# Nanobody substitutions against a four helix bundle protein

The target was a four helix bundle protein from the Bacteroidota/Chlorobiota group.

Target sequence: MDFREARELFEELSRTRQQELLADLIESAVRYARIRANWYLADPEGRREMEELRTRAHNALIDNFNILARNMRKEGEDIGWWQRLGQNRQRIGDFACYIHCILGLKAG

Starting nanobody, with residues numbered sequentially along each chain: EVQLQASGGGLVQAGGSLRLSCAASGSIFTIRSMAWYRQSPGKERELVAKSRIVYSKYADSVKGRFTISNDAAKNTVDLQMNSLKPEDTAVYYCNADYYDDSKISDEPESVWGQGTQVTVSS

All structures and outcomes were computed rather than measured, with each substitution's effect inferred from the predicted interface.

## Y55R/I104V/D106P

In the binder's CDR2, Y55 lay against target Q19, E20 and A23 and hydrogen-bonded to E20. In CDR3, I104 touched target E52, and D106 formed a salt bridge with target R56.

Modelling Y55R/I104V/D106P suggested poorer binding than the starting design. The variant could not be placed reliably on the target. Proline removed a charge and restricted the backbone, but any of the three substitutions could have been responsible.

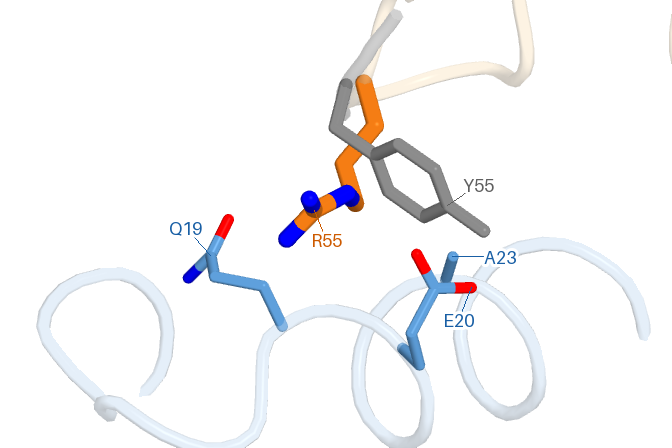
Y55R beside target Q19, E20 and A23, with the old side chain gray, the new one orange and target residues blue. Here and below, any dashes link polar atoms that lie close in one sampled model; the text goes by what most predictions agree on, which may be fewer bonds.

## Y99F

Binder Y99, in CDR3, rested against target E27 and R31. With Y99F, predicted affinity was lowered, and the binding mode became uncertain. Phenylalanine lacks only the hydroxyl, so a polar tip may matter beside these charged residues, although no hydrogen bond had been identified for it.

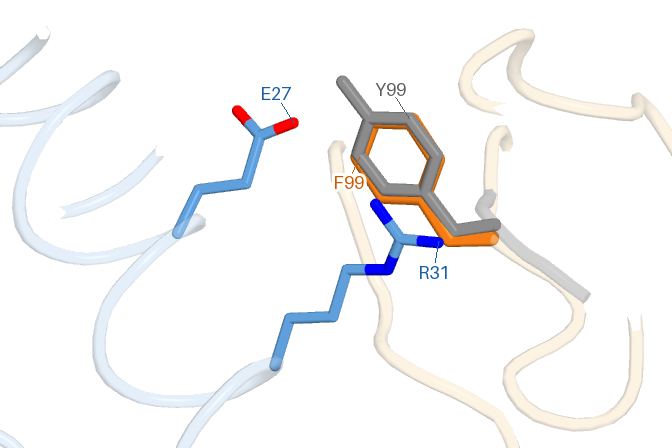
Y99F with target E27 and R31.

## K103Q

Binder K103, in CDR3, only grazed target L53. In the K103Q variant, the modelled hold on the target was weaker. No dependable pose emerged, and so slight an original contact did not explain the loss.

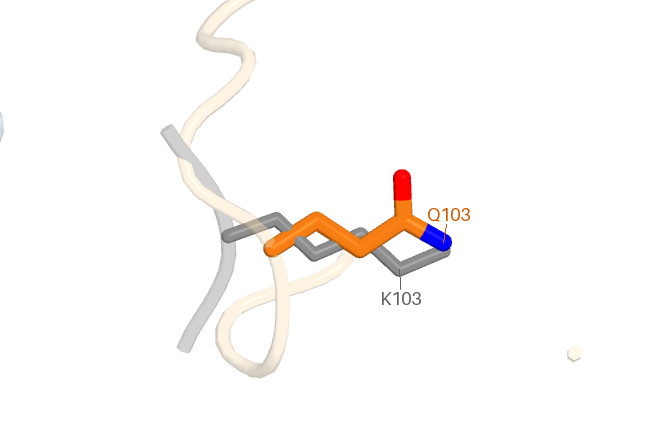
K103Q, with no target residue close enough to draw.

## T30E/R32H/Y55N

In the binder's CDR1, T30 touched target R31, while R32 packed against target E27 and formed a salt bridge with it. Binder Y55 lay along target Q19, E20 and A23.

T30E/R32H/Y55N seemed unfavorable to predicted binding, and the complex was poorly defined. Histidine is shorter than arginine and mostly neutral, so it may have forfeited the salt bridge, but its effect was not isolated.

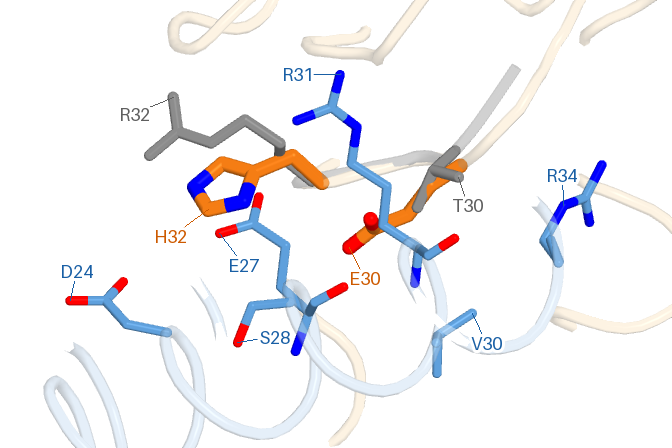
T30E and R32H with target D24, E27, S28, V30, R31 and R34.

## D106S

Binder D106 paired with the positive charge of target R56. Modelling D106S suggested poorer binding, with no settled position for the nanobody. Serine is polar but cannot form a salt bridge, which implied that the negative charge was useful here.

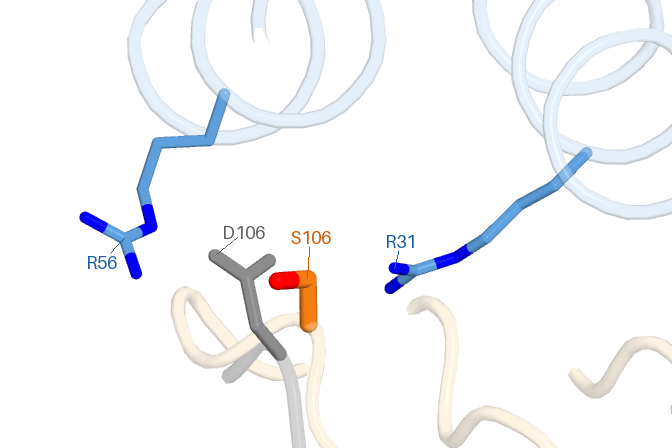
D106S with target R31 and R56.

## S56T

Binder S56, in CDR2, made no consistent contact with the target. With S56T, computed affinity fell and the pose was unreliable. Threonine's extra methyl group might have disturbed the loop, but the contacts offered no explanation.

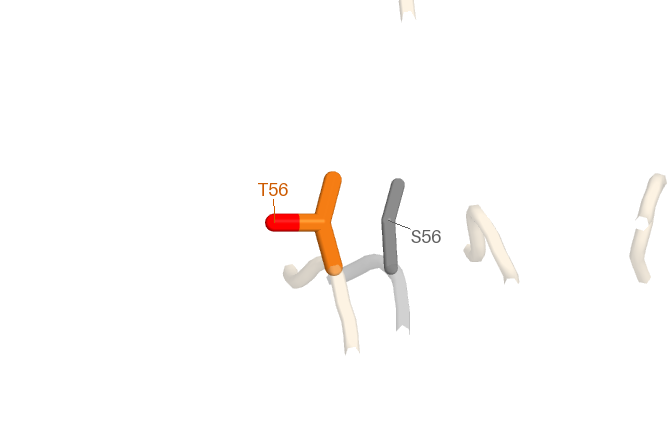
S56T, with no target residue within drawing range.

## R52L

Binder R52, in CDR2, formed salt bridges with target E20, D24 and E27 and touched target A23. The R52L variant was expected to hold the target more weakly, and its placement was uncertain. Leucine probably left this acidic patch without a counter-charge.

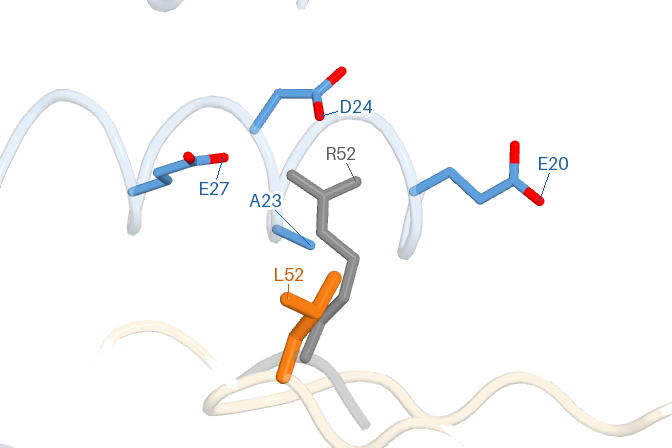
R52L with target E20, A23, D24 and E27.

## I53L/Y99M/D106G

Binder I53, in CDR2, sat against the hydrophobic target residues I26 and L103. Binder Y99 touched target E27 and R31, and binder D106 paired with target R56.

I53L/Y99M/D106G appeared unfavorable to modelled binding and gave no clear pose. Positions 99 and 106 had each proved sensitive alone, so the result said little about leucine at 53.

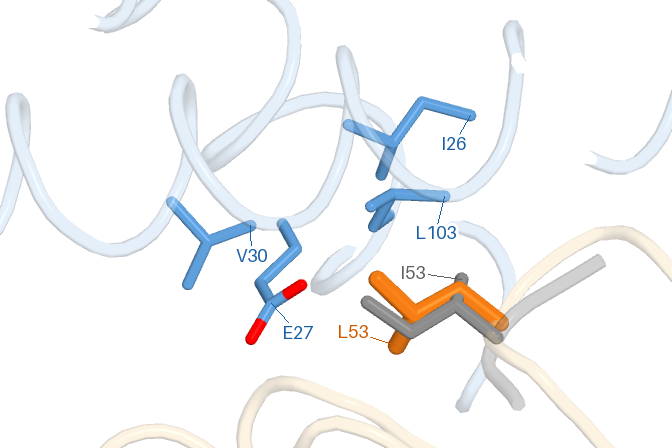
I53L with target I26, E27, V30 and L103.

## R52Y

Binder R52 faced the acidic patch of target E20, D24 and E27. Modelling R52Y suggested poorer binding, again without a trustworthy complex. Tyrosine is large and can donate a hydrogen bond, so together with R52L this pointed to positive charge as the likely requirement.

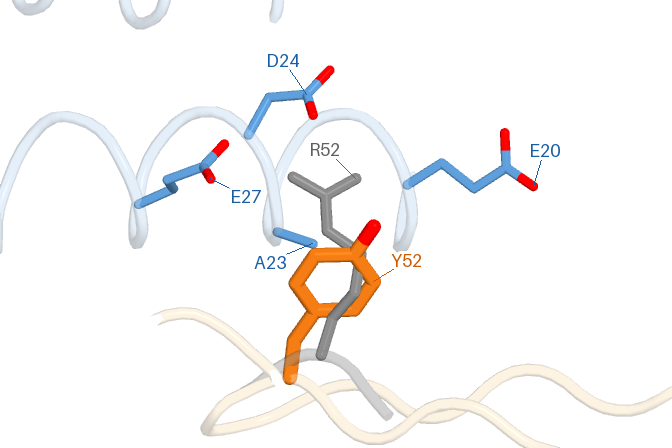
R52Y with target E20, A23, D24 and E27.

## I104L

Binder I104 lay against target E52. With I104L, predicted affinity was raised, and this variant became the current lead.

The leucine packed against target E49 and M50 instead. It branches farther from the backbone than isoleucine, which may have let it reach the hydrophobic methionine. Elsewhere, binder R52 gained packing against target D24, while binder Y55 lost its contact with target A23.

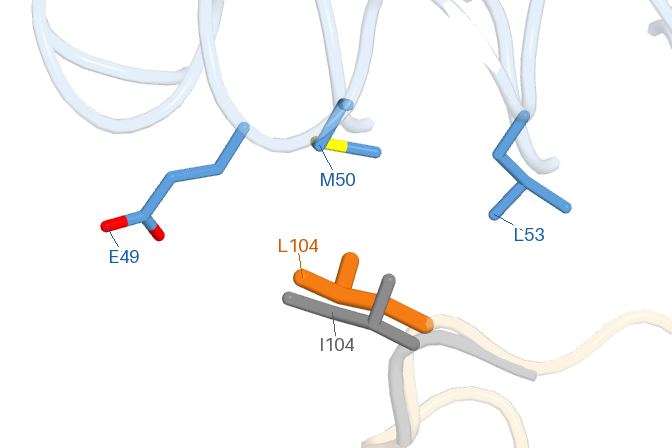
I104L with target E49, M50 and L53.

## F29W/Y99P/D106N

In the current lead, binder F29 of CDR1 brushed target R34, binder Y99 rested on target R31, and binder D106 formed salt bridges with target R31 and R56.

The modelled hold of F29W/Y99P/D106N was far weaker, with no reliable pose. Losing both the aromatic ring at 99 and the charge at 106 plausibly hurt, though the contributions, including tryptophan's, could not be separated.

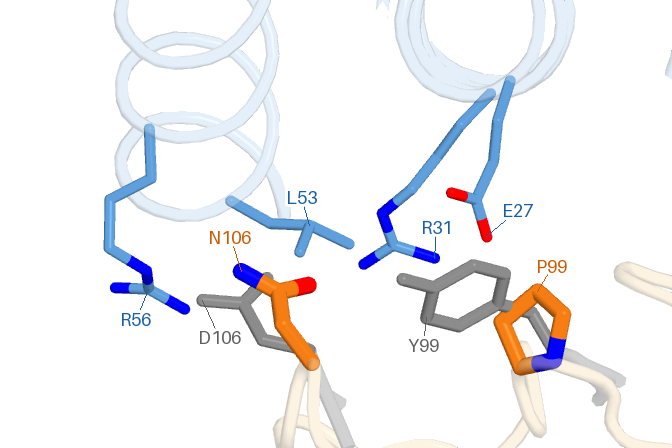
Y99P and D106N with target E27, R31, L53 and R56.

## Y99L

Binder Y99 packed against target R31. Placed in the current lead, Y99L seemed highly unfavorable to predicted binding, and the arrangement of the two proteins became unclear. A flat ring suits packing against arginine, but phenylalanine had also fallen short, so the site probably favored both ring and hydroxyl.

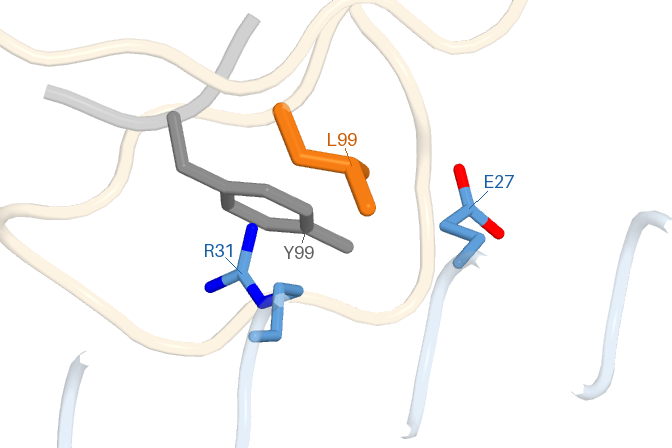
Y99L with target E27 and R31.

## R52N/Y99I/S105G

Binder R52 touched target A23 and formed salt bridges with target D24 and E27. Binder Y99 lay on target R31, to which the backbone of binder S105 hydrogen-bonded.

Modelling R52N/Y99I/S105G suggested far poorer binding and left the pose unresolved. This agreed with the earlier losses at 52 and 99. Glycine could in principle keep a backbone hydrogen bond, and its own effect remained unknown.

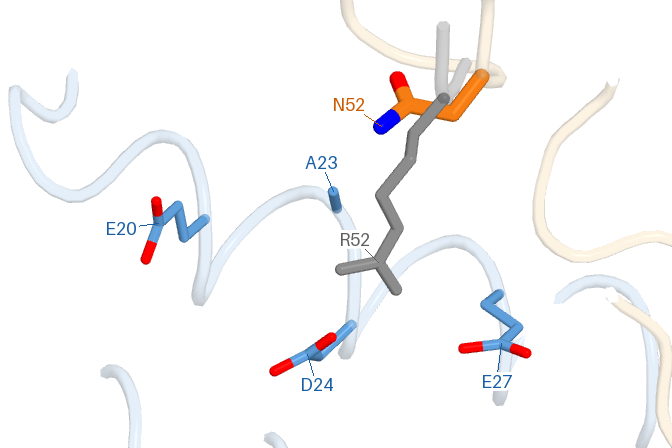
R52N with target E20, A23, D24 and E27.

## S102R

Binder S102, in CDR3, had no persistent target contact. With S102R, computed affinity was lowered.

The arginine found no steady partner either. Packing was lost between binder R52 and target D24, binder Y55 and target Q19, and binder L104 and target E49. Added positive charge in a loop facing target arginines may have shifted the fit.

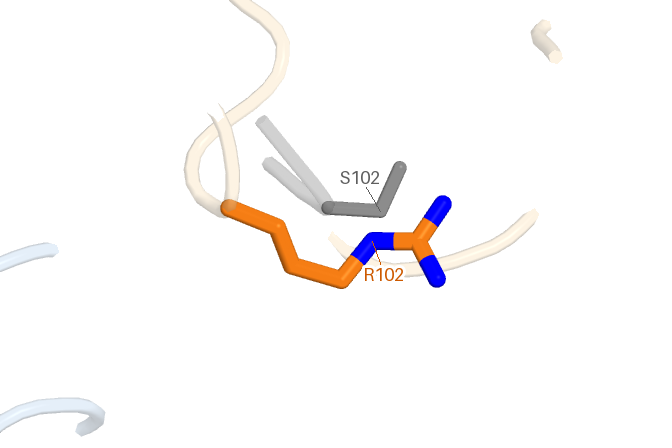
S102R, with no target residue near enough to show.

## F29Q/Y55H/D101E

Binder F29 skimmed target R34, binder Y55 touched target Q19 and E20, and binder D101, in CDR3, formed a salt bridge with target R34. The predicted hold of F29Q/Y55H/D101E was stronger, making it the current lead.

Q29 still only grazed target R34. H55 touched target Q19 and hydrogen-bonded to target E20, while the longer E101 kept the salt bridge and added packing against target R34. Binder I53 exchanged target L103 for V30. This variant alone could not show which substitution helped.

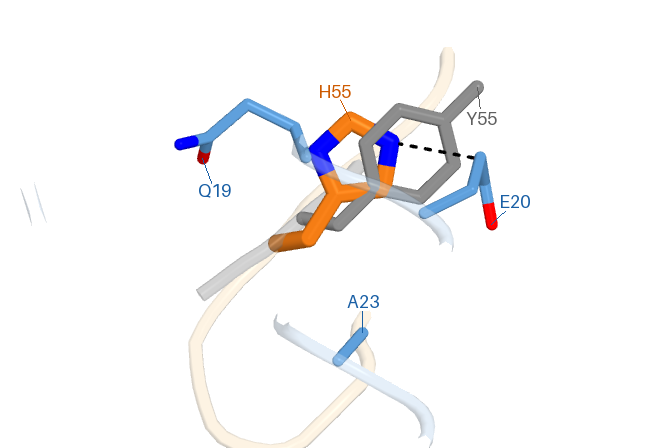
Y55H with target Q19, E20 and A23.

## E101D

Binder E101 both packed against target R34 and paired with its charge. The reversion E101D seemed inconsequential for predicted binding, and the current lead kept glutamate.

Aspartate retained the salt bridge without the packing. The extra length of glutamate therefore probably contributed little to the preceding gain.

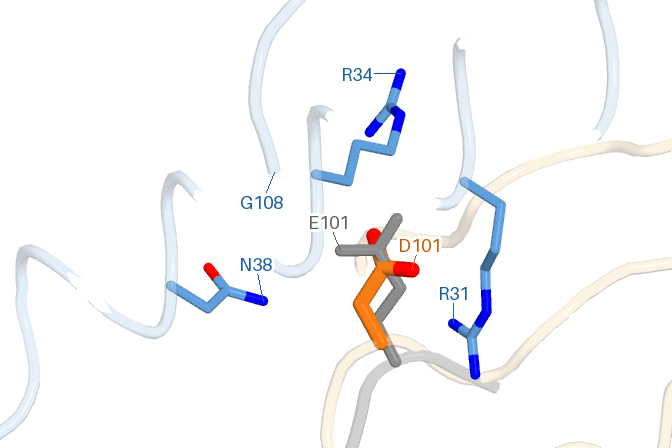
E101D with target R31, R34, N38 and G108.

## Q29F

Binder Q29 made only marginal contact with target R34. Modelling the reversion Q29F suggested poorer binding, so glutamine stayed.

Phenylalanine was equally peripheral, and binder E101 even gained a salt bridge with target R31. The result credited glutamine with some of the earlier gain, though the contacts did not explain why. A polar side chain may better suit this edge of the interface.

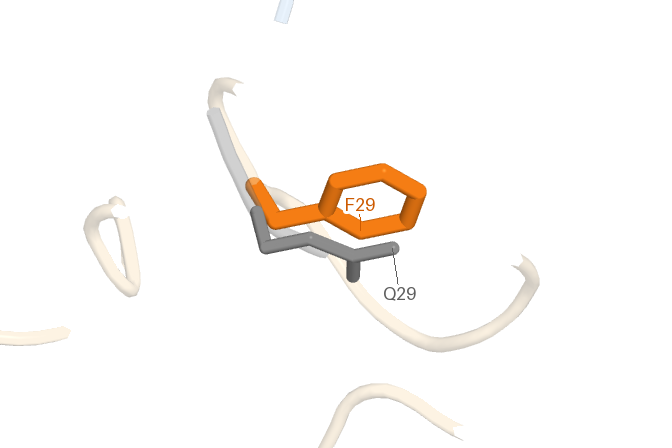
Q29F, with no target residue close enough to appear.

## I28G

Binder I28, in CDR1, touched G108 at the target's C-terminus. With I28G, predicted affinity rose, and the variant became the current lead.

Glycine made no lasting target contact, and binder T30 stopped packing against target R34. Lost contacts did not account for a gain, but removing bulk or freeing the backbone may have helped CDR1 settle. In this design, the backbone of binder Q29 hydrogen-bonded to target R34.

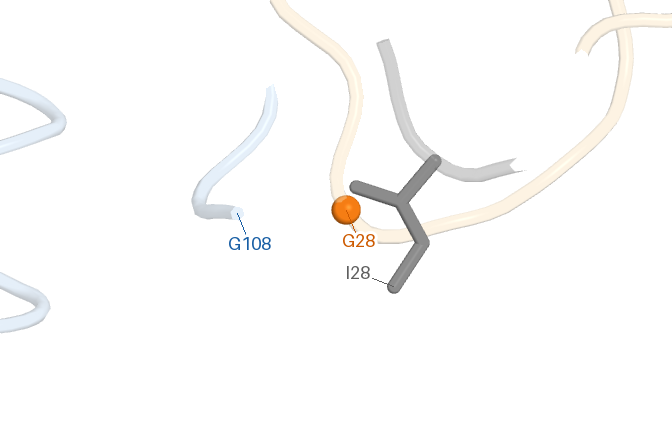
I28G with target G108.

## Q29F/E101D/D106P

Besides that backbone bond from binder Q29, target R34 had packing and a salt bridge with binder E101, which also hydrogen-bonded to target N38. Binder D106 paired with target R56. The modelled hold of Q29F/E101D/D106P was far weaker.

F29 kept the backbone bond, but D101 only brushed target R34, I35 and L53, and P106 had no steady contact. Binder I53 lost target V30, and binder L104 lost target E49 and M50. New contacts from binder T30, R32 and H55 did not compensate. Proline may have distorted CDR3 as well as removing a charge, although Q29F had already been unfavorable alone.

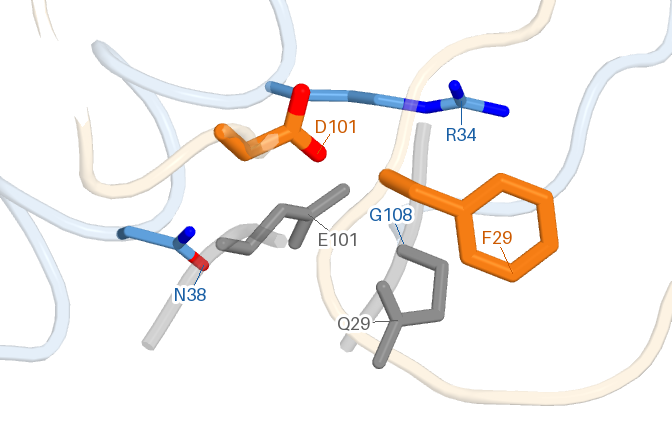
E101D and Q29F with target R34, N38 and G108.

## The resulting design and the target's preferences

The best design overall carried I28G/F29Q/Y55H/D101E/I104L. It was predicted to bind far better than the start, with a confidently modelled interface.

Final sequence: EVQLQASGGGLVQAGGSLRLSCAASGSGQTIRSMAWYRQSPGKERELVAKSRIVHSKYADSVKGRFTISNDAAKNTVDLQMNSLKPEDTAVYYCNADYYDESKLSDEPESVWGQGTQVTVSS

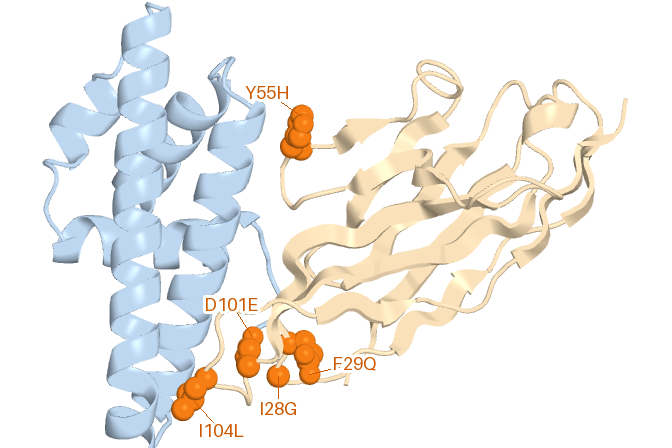
The whole final complex, with the target pale blue, the binder pale orange and side chains that differ from the start as orange spheres.

The predictions favored matching charge to each part of the target. Its acidic D24 and E27 were met by binder R52, with binder R32 also pairing with E27. Its basic R34 and R56 were met by binder E101 and D106, and aspartate did about as well at 101 when tested alone. Target R31 favored tyrosine at binder position 99 and also hydrogen-bonded to the backbone of binder S105.

Hydrophobic packing completed the modelled interface. Binder I53 and V54 covered target A23, I26 and V30, and framework A72 touched target L105, though none of these binder residues was tested alone. Leucine was preferred to isoleucine at binder position 104, beside target E49 and M50. In CDR1 the predictions favored glycine at 28 and glutamine at 29, while histidine at 55 was compatible but never isolated.

The predictions argued against neutralizing binder R52 or D106, replacing Y99 even with phenylalanine, or putting arginine at 102. They also disfavored S56T and K103Q, so binder positions with little target contact could not be assumed free to vary.